# Antibody variants against a DUF3718 domain-containing protein

An arginine on a helix, with two aspartates in the loop just before it, marked the site studied on this DUF3718 domain-containing protein from Alteromonadales. The binder was an antibody Fv, with its heavy chain (HC) and light chain (LC) each numbered sequentially. All structures and binding effects were computed and would need confirming by experiment.

Target: MKKTLLSLSAFALVSISTFSANVAAEDDMSVRICEYTQIDDKSRLRSFLKDNNLKIRAVFDKIQCNGENILVFSATSKALNTGEFIIGQLPKSVVSDNLAAIKEKSPHLLLVAEERVK

Starting design: VH: QVQLQQSGPRLVRPSQTLSLTCAISGDSVSNTKAIWSWIRQSPSRGLEWLGRTSPFYGGNNDYAVSVKSRITVNPDTSRNQFTLQLNSVTPEDTALYYCARYSVSDDDPDSVDDYWGQGTLVTVSS VL: QSALTQPASVSGSPGQSITISCTGTSSLIKNNDFVSWYQQHPDKAPKVLLYEVSKRQSGVSSRFSGSKSGNTASLTISGLQAEDQADYHCSSDTGPGRLVFGGGTKLTVL

Folding the sequences together gives this model.
Amino acid sequence: MKKTLLSLSAFALVSISTFSANVAAEDDMSVRICEYTQIDDKSRLRSFLKDNNLKIRAVFDKIQCNGENILVFSATSKALNTGEFIIGQLPKSVVSDNLAAIKEKSPHLLLVAEERVK
Amino acid sequence: QVQLQQSGPRLVRPSQTLSLTCAISGDSVSNTKAIWSWIRQSPSRGLEWLGRTSPFYGGNNDYAVSVKSRITVNPDTSRNQFTLQLNSVTPEDTALYYCARYSVSDDDPDSVDDYWGQGTLVTVSS
Amino acid sequence: QSALTQPASVSGSPGQSITISCTGTSSLIKNNDFVSWYQQHPDKAPKVLLYEVSKRQSGVSSRFSGSKSGNTASLTISGLQAEDQADYHCSSDTGPGRLVFGGGTKLTVL
């Protein structure tokens, strides 16, 4: 019998909720989006965006993950599930503009991106 | 199959540094889809997350506020392991320490893989 | 003193149903879908039962179910069996791998 185990997720609650720091919250949100993308956790990425009233296309130009946009970063990370999700959320022109970079990183996500832009 | 094997001392004197090691088989500590964590358990506090490292996004370590000034979690790719160092320990740091791994399952993207080490009981005492 | 509050103990007889509560803030429970439940037998590491409030881990009996309402998540065990006697812990994952645990609940099967 194959067993799939749930995540051990590690947290400390850091916070004093709603204070501050639209700037600090924005940086923290960027880090969270990059982390969820890299670990290929589509469920958490989608939930995080929803809970913060964020859309991928609205934040795409504002976020870099290790110097890459999140679409290319998903390909670098071989994050097939979050990468497919990001491809589906972006305008076709944005996906098209990144095809060359995706090709260098992930043949699988290239197929998904090419299908998206047709 | 992922396995986590812990090692380290069972007795540490107050004010010293507690160091534990978690050796990984069946995966790489540099796996960009995995999160590597330390958790401890004591009768008075129950389960307590301490911190994590992952080889992803800028190497960001993340630590519990209660230990943040004293803790370091480090991956070691050459030995395929990760470590916990907790400085300036007191008897309040006496606990059963676990290392653990989280990742999304390759077989089912809507489920997760979750692995724990066997636990190391550490006593901090004179 | 945990940010997630569980009863210290619950008990039930074989065949009955019991429910264990986990209450926290809106940021930990009401507005966070990454609530998990762990079972821990003596001298063993915790083992995940449920994740994302109500999703069962592969291999976990359908006797275990989860829900949440407001700031309270609940684990329900139906058809209680002797081997269900264990400690049960809830957790909230505030992203990713930042866990807050409840204080734990000892379940006794009488």
């Amino acid at each position: 019998m194959k067993k799939t185990l749930l995540s051990l997720s590690a947290f400390a609650l850091v916070s004093i909720s709603t204070f501050s720091a639209n700037v600090a919250a924005e940086d923290d949100m960027s880090v969270r989006i990059c982390e969820y993308t890299q670990i290929d956790d589509k469920s958490r990425l989608r939930s995080f965006l929803k809970d913060n009233n964020l859309k991928i296309r609205a934040v795409f130009d504002k976020i870099q993950c290790n110097g890459e946009n999140i679409l290319v970063f998903s390909a670098t990370s071989k994050a097939l599930n979050t990468g497919e999700f990001i491809i589906g959320q972006l305008p076709k022109s944005v996906v098209s503009d990144n095809l060359a970079a995706i090709k260098e990183k992930s043949p699988h996500l290239l197929l998904v991106a090419e299908e998206r832009v047709k | 199959q992922v396995q986590l094997q812990q090692s380290g001392p069972r007795l540490v004197r107050p004010s010293q540094t507690l160091s534990l090691t978690c050796a990984i088989s069946g995966d790489s500590v540099s796996n960009t889809k995995a999160i590597w964590s330390w958790i401890r358990q004591s009768p008075s506090r129950g389960l307590e997350w301490l911190g994590r490292t992952s080889p992803f996004y800028g190497g960001n370590n993340d630590y519990a506020v209660s230990v943040k000034s004293r803790i370091t979690v480090n991956p070691d790719t050459s030995r395929n392991q990760f470590t916990l160092q907790l400085n300036s320990v007191t008897p309040e740091d006496t606990a059963l320490y676990y290392c653990a791994r989280y990742s999304v399952s390759d077989d089912d993207p809507d489920s997760v893989d979750d692995y724990w080490g066997q636990g190391t009981l550490v006593t901090v005492s004179s | 003193q945990s940010a997630l509050t569980q009863p210290a103990s619950v008990s039930g007889s074989p065949g009955q149903s019991i429910t264990i509560s986990c209450t926290g803030t809106s940021s930990l429970i009401k507005n966070n879908d990454f609530v998990s439940w762990y079972q821990q037998h003596p001298d063993k590491a915790p083992k995940v039962l449920l994740y994302e409030v109500s999703k069962r881990q592969s291999g976990v009996s359908s006797r275990f179910s989860g829900s949440k309402s407001g700031n309270t998540a609940s684990l329900t065990i139906s058809g209680l069996q002797a081997e269900d006697q264990a400690d049960y812990h809830c957790s909230s994952d505030t992203g990713p791998g930042r866990l807050v645990f409840g204080g734990g609940t000892k379940l006794t099967v009488l």

In the starting model, target Arg44 formed a hydrogen bond with HC Tyr102 and a salt bridge with LC Asp93. Target Ile39 lay against HC Lys33, HC Ile35 and LC Pro96, while target Glu35 paired with HC Arg52. Each variant was made from and compared with the reference, the best design up to that point.

## HC tyrosine 102 to leucine, LC phenylalanine 34 to arginine, LC glutamine 57 to proline

The predicted effect of these three changes was strongly unfavorable for binding. In the reference, HC Tyr102 hydrogen-bonded to target Asp41 and Arg44, LC Phe34 covered target Ser43, Arg44 and Ser47, and LC Gln57 made no consistent contact. Leucine could not supply those bonds, and the new arginine may have repelled target Arg44, although the variant could not be placed reliably enough to tell.

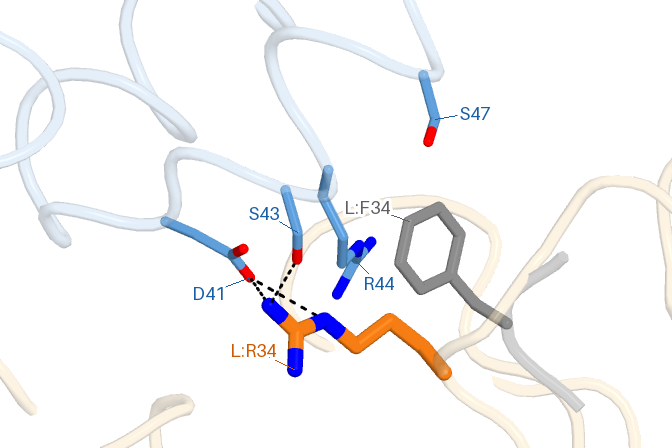
LC phenylalanine 34 (gray) to arginine (orange), with target Asp41, Ser43, Arg44 and Ser47 (blue). In every panel, a dashed line is a polar contact in that particular model; the text counts only contacts that most of the models share.

## HC aspartate 113 to alanine, HC tyrosine 115 to valine, LC phenylalanine 34 to leucine

When these changes were modeled, the complex was greatly destabilized and its geometry became uncertain. Neither HC residue had steadily touched the target. Leucine at LC 34 may have covered the helix around target Arg44 less well than the flat ring, but the HC changes could also have been responsible.

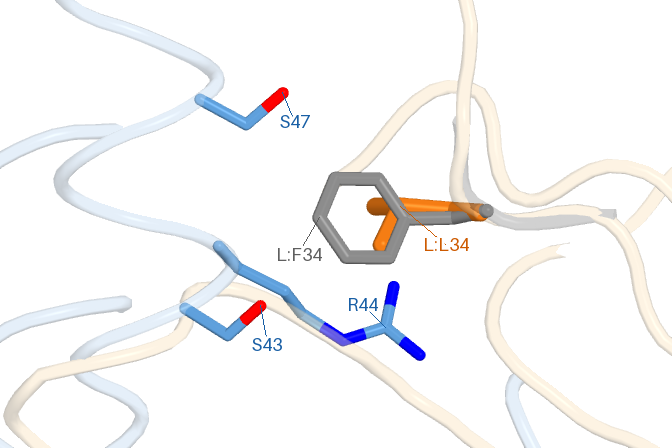
LC phenylalanine 34 to leucine, overlaid on the reference pose, with target Ser43, Arg44 and Ser47.

## HC valine 112 to serine

Following the change of HC valine 112 to serine, the binder was expected to bind much less tightly. This CDR-H3 valine had no stable target contact and the variant had no dependable placement, so contacts did not explain the loss. The nonpolar side chain may have supported the loop's shape.

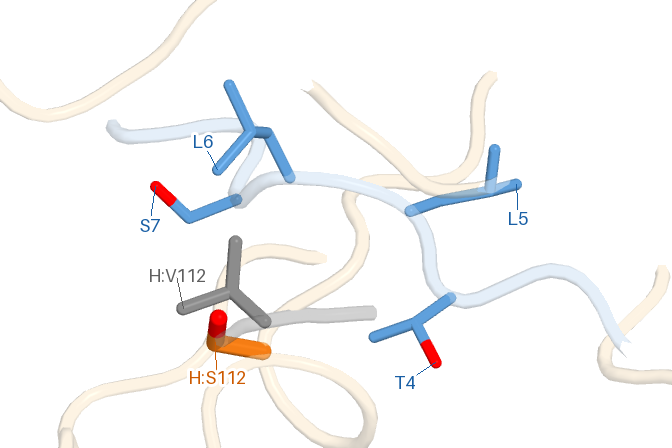
HC valine 112 to serine, overlaid on the reference pose, with target Thr4 through Ser7.

## HC tyrosine 102 to aspartate

Assessed alone, HC tyrosine 102 to aspartate fell far below the reference in predicted binding. No reliable complex emerged. Aspartate was probably too short to reproduce the tyrosine's hydrogen bonds to target Asp41 and Arg44, and it would have brought negative charge toward Asp41.

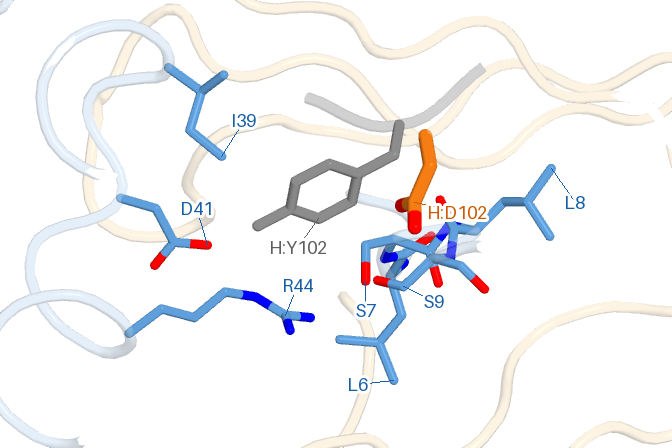
HC tyrosine 102 to aspartate, overlaid on the reference pose, with target residues including Ile39, Asp41 and Arg44.

## HC asparagine 60 to glycine, HC tyrosine 102 to threonine, LC aspartate 93 to phenylalanine

The computed effect of this combination was highly unfavorable for binding, and the binding mode was unresolved. HC Asn60 had only grazed target Glu35, whereas the other two residues had both held target Arg44. Threonine kept a hydroxyl without tyrosine's reach, and phenylalanine could form no salt bridge. Either loss may have contributed.

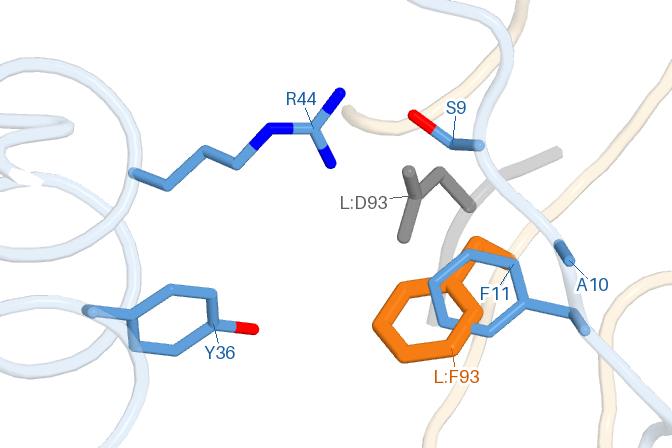
LC aspartate 93 to phenylalanine, overlaid on the reference pose, with target residues including Tyr36 and Arg44.

## HC aspartate 113 to valine

When HC aspartate 113 to valine was modeled, the complex was severely destabilized, with no well-defined arrangement. The aspartate had made no persistent target contact. As with neighboring HC Val112, an indirect effect on CDR-H3 conformation was plausible.

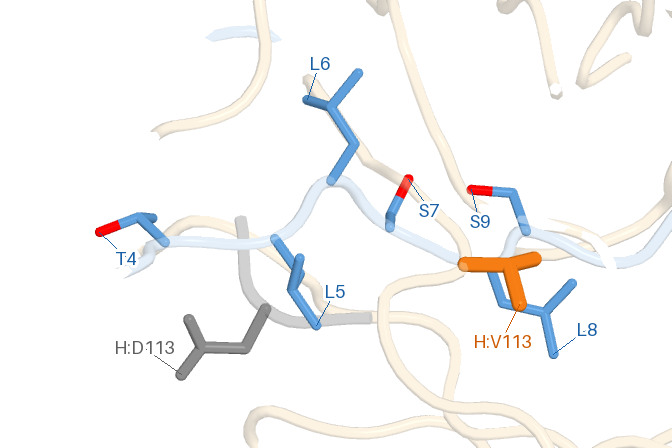
HC aspartate 113 to valine, overlaid on the reference pose, with target Thr4 through Ser9.

## HC phenylalanine 56 to tryptophan, HC aspartate 114 to glutamate, LC aspartate 93 to leucine

Following these changes, predicted binding was far weaker and the binder's position was uncertain. HC Phe56 had rested against target Glu35 and Gln38, while HC Asp114 had no regular target partner. Leucine at LC 93 removed the charge that paired with target Arg44, and the larger tryptophan may have crowded the helix, but the effects could not be separated.

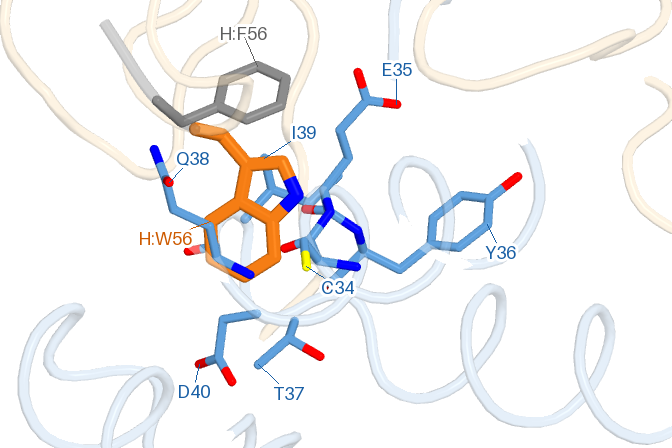
HC phenylalanine 56 to tryptophan, overlaid on the reference pose, with target Cys34 through Asp40.

## LC glutamine 57 to proline, LC proline 96 to serine

Assessed together, these changes left the binder far behind the reference in predicted binding. LC Pro96 had nestled against target Glu35, Tyr36 and Ile39, while LC Gln57 had no lasting contact. Serine offered less nonpolar surface and may have loosened CDR-L3, though no trustworthy pose confirmed this and the new proline could have contributed.

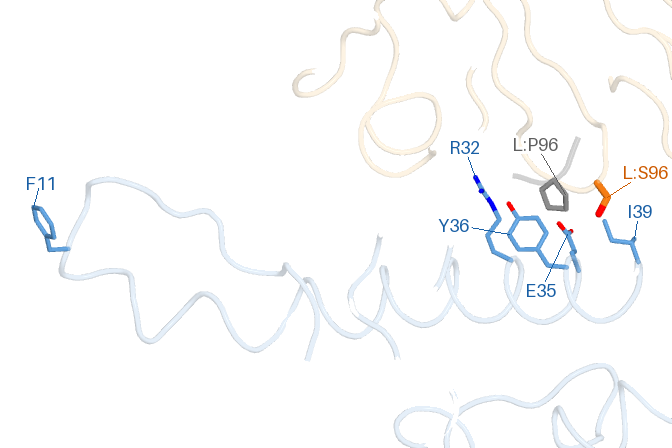
LC proline 96 to serine, with target Phe11, Arg32, Glu35, Tyr36 and Ile39.

## HC tyrosine 102 to histidine, HC aspartate 113 to serine

The predicted effect of this pair was very unfavorable for binding, leaving no clear pose. Histidine, though aromatic and able to hydrogen-bond, may have been too short to bridge target Asp41 and Arg44. Both HC positions had been sensitive to single changes, so neither could be singled out.

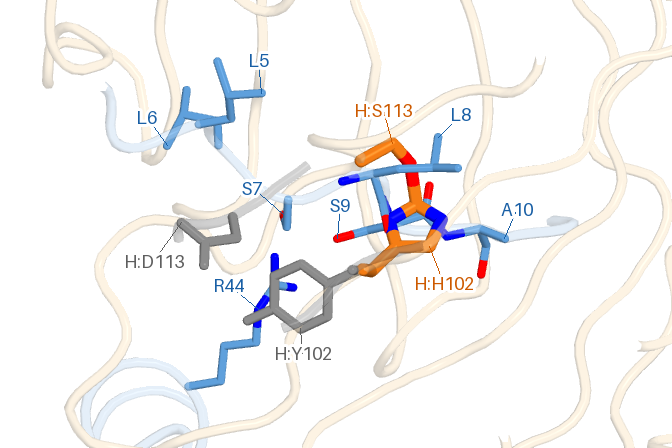
HC tyrosine 102 to histidine and aspartate 113 to serine, overlaid on the reference pose, with target Leu5 through Ala10 and Arg44.

## LC threonine 94 to leucine

When LC threonine 94 to leucine was modeled, the stability of the complex was essentially unaffected, although the pose shifted. Threonine had only brushed target Arg32 and leucine found no steady partner, suggesting that this side chain contributed little. The change was not kept.

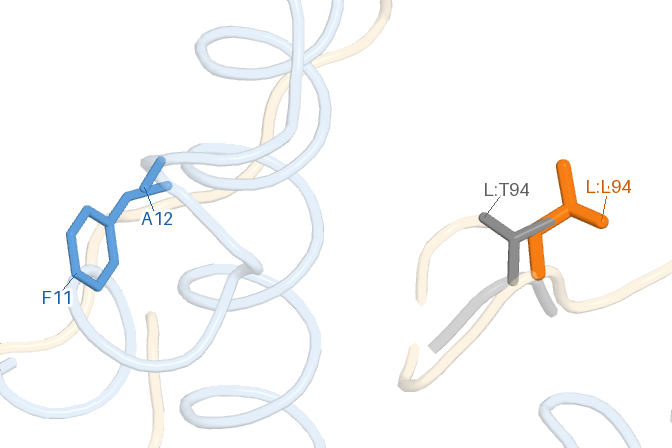
LC threonine 94 to leucine, with target Phe11 and Ala12.

## HC lysine 33 to valine, LC glutamine 57 to tyrosine

Following these two changes, the binder was expected to bind less tightly. HC Lys33 had stretched across target Ile39 and Asp40 and hydrogen-bonded to the backbone of target Lys78. Valine lacked both the length and the amino group, a possible cause of the loss. The variant's placement was unreliable, however, and an indirect effect from LC 57 remained possible.

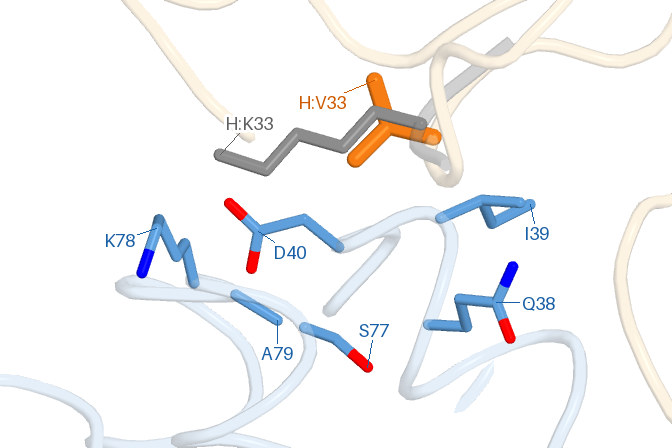
HC lysine 33 to valine, overlaid on the reference pose, with target Gln38 through Asp40 and Ser77 through Ala79.

## HC arginine 101 to tyrosine, HC aspartate 114 to tyrosine

Assessed with both tyrosines, the binder outperformed the starting design in predicted binding and replaced it as the reference. Neither position held a steady target contact before or after, but the pose shifted. HC Tyr57 gained contact with target Phe73, and LC Asp33 gained a hydrogen bond to target Ser47. Packing was lost between HC Thr32 and target Gln38, and between HC Phe56 and target Glu35. The pair may have acted by reshaping CDR-H3, and neither change was tested alone.

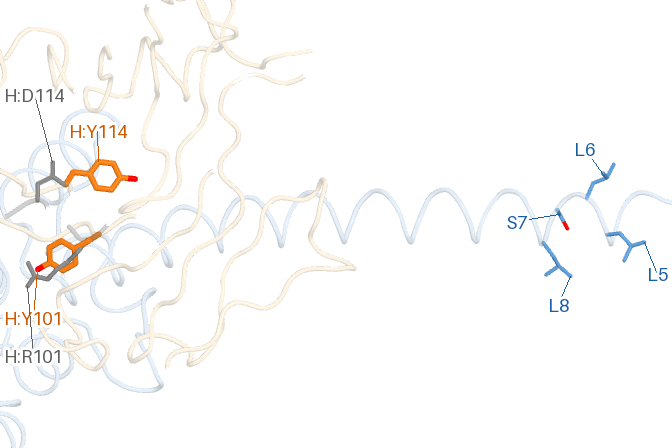
HC arginine 101 to tyrosine and aspartate 114 to tyrosine, with target Leu5 through Leu8.

## HC lysine 33 to isoleucine

The computed effect of HC lysine 33 to isoleucine was strongly unfavorable for binding, with no convincing pose. In the new reference, the lysine had kept its earlier contacts and also formed a salt bridge with target Asp40. Isoleucine, like valine, could offer only nonpolar contact, suggesting that target Asp40 and the Lys78 backbone favored a long, positively charged hydrogen-bond donor.

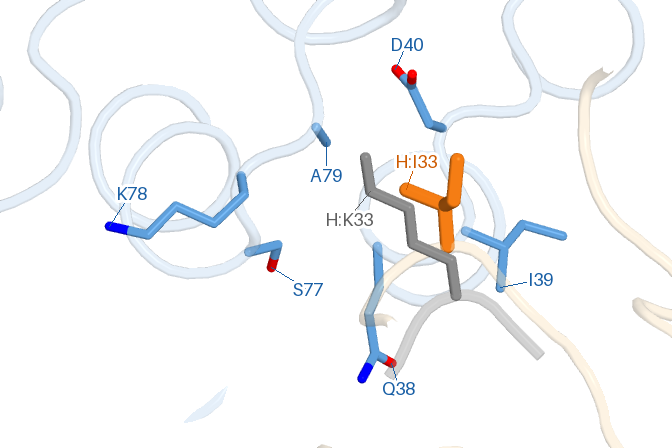
HC lysine 33 to isoleucine, with target Gln38 through Asp40 and Ser77 through Ala79.

## HC serine 54 to isoleucine

When HC serine 54 to isoleucine was modeled, the complex was stabilized, and the variant became the reference. This CDR-H2 serine had hydrogen-bonded to target Gln38, whereas isoleucine settled against target Glu35 and Ile39, one helical turn apart. Covering their nonpolar surfaces probably outweighed the lost bond.

Elsewhere, HC Thr32 regained contact with target Gln38, and HC Val104 reached target Asp40. The HC Gly58 backbone lost its hydrogen bond to target Asn66, and LC Asp33 no longer sat close to the like charge of target Asp51.

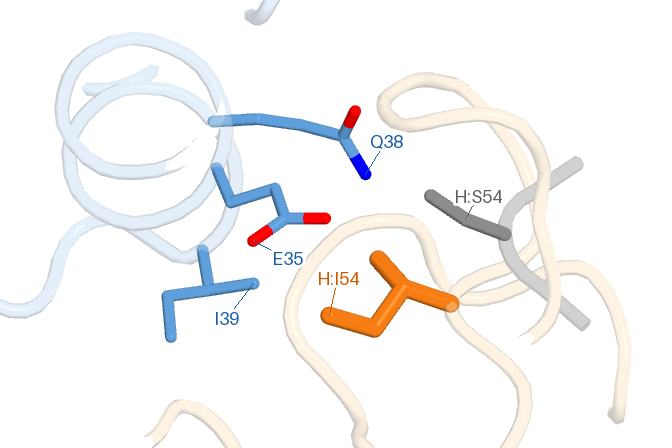
HC serine 54 to isoleucine, with target Glu35, Gln38 and Ile39.

## HC phenylalanine 56 to asparagine, LC aspartate 33 to threonine, LC glutamate 52 to aspartate

Following these three changes, the binder was predicted to bind much more tightly, and all were kept. LC Asp33 had only skimmed target Ser47, whereas threonine lay against it and formed side-chain and backbone hydrogen bonds with target Asp51. A neutral hydroxyl probably suited that acidic residue better than another carboxylate. At LC 52, the shorter aspartate exchanged a hydrogen bond to target Ser43 for packing and a salt bridge with target Arg44. LC Lys55 took up target Ser43, and LC Phe34 extended onto target Tyr36 and Phe48.

HC Asn56 gave up the ring's packing against target Gln38 and Phe73, making only marginal contact with Gln38 and Asn66. HC Thr32 and LC Asp93 also lost packing against target Gln38 and Arg44, respectively. The new LC contacts offered a plausible explanation for the gain, but no change was isolated.

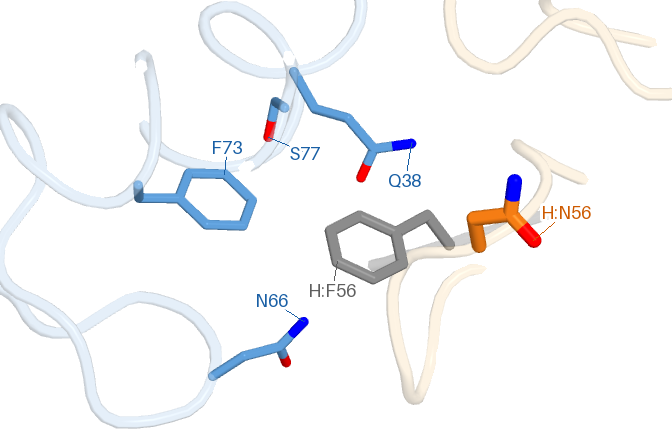
HC phenylalanine 56 to asparagine, with target Gln38, Asn66, Phe73 and Ser77.

## The resulting design

The last variant was the best overall, with a confidently modeled interface and far better predicted binding than the start. It carried forward HC Ile54, Asn56, Tyr101 and Tyr114, together with LC Thr33 and Asp52.

Final design: VH: QVQLQQSGPRLVRPSQTLSLTCAISGDSVSNTKAIWSWIRQSPSRGLEWLGRTIPNYGGNNDYAVSVKSRITVNPDTSRNQFTLQLNSVTPEDTALYYCAYYSVSDDDPDSVDYYWGQGTLVTVSS VL: QSALTQPASVSGSPGQSITISCTGTSSLIKNNTFVSWYQQHPDKAPKVLLYDVSKRQSGVSSRFSGSKSGNTASLTISGLQAEDQADYHCSSDTGPGRLVFGGGTKLTVL

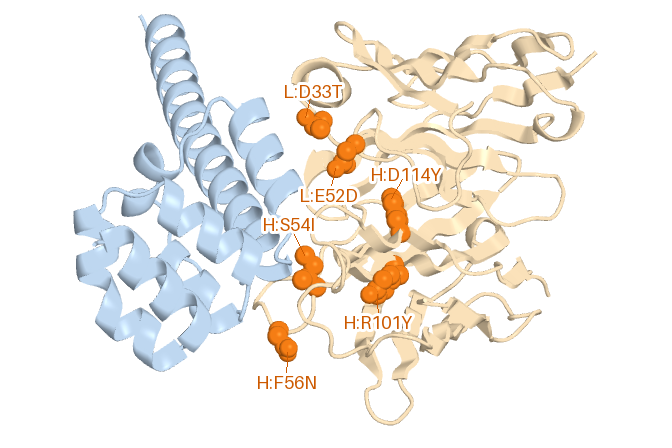
The whole final complex, with the target pale blue, the binder pale orange and side chains that differ from the start as orange spheres.

## What the predictions favored

Around target Arg44, the predictions favored carboxylates at LC 52 and LC 93, and a tyrosine at HC 102 that also reached target Asp41. An aromatic ring at LC 34 covered the neighboring helical surface, and a small neutral hydrogen-bond donor at LC 33 met target Asp51. Around target Glu35 and Ile39, they favored nonpolar side chains at HC 35, HC 54 and LC 96, flanked by positive charges at HC 52 for target Glu35 and HC 33 for target Asp40.

The models argued against shorter side chains at HC 102, branched nonpolar ones at HC 33 and, on evidence from combined changes only, replacing LC Phe34, Asp93 or Pro96. CDR-H3 residues without steady target contacts also mattered: the predictions favored keeping HC Val112 and Asp113 and pairing tyrosines at HC 101 and HC 114.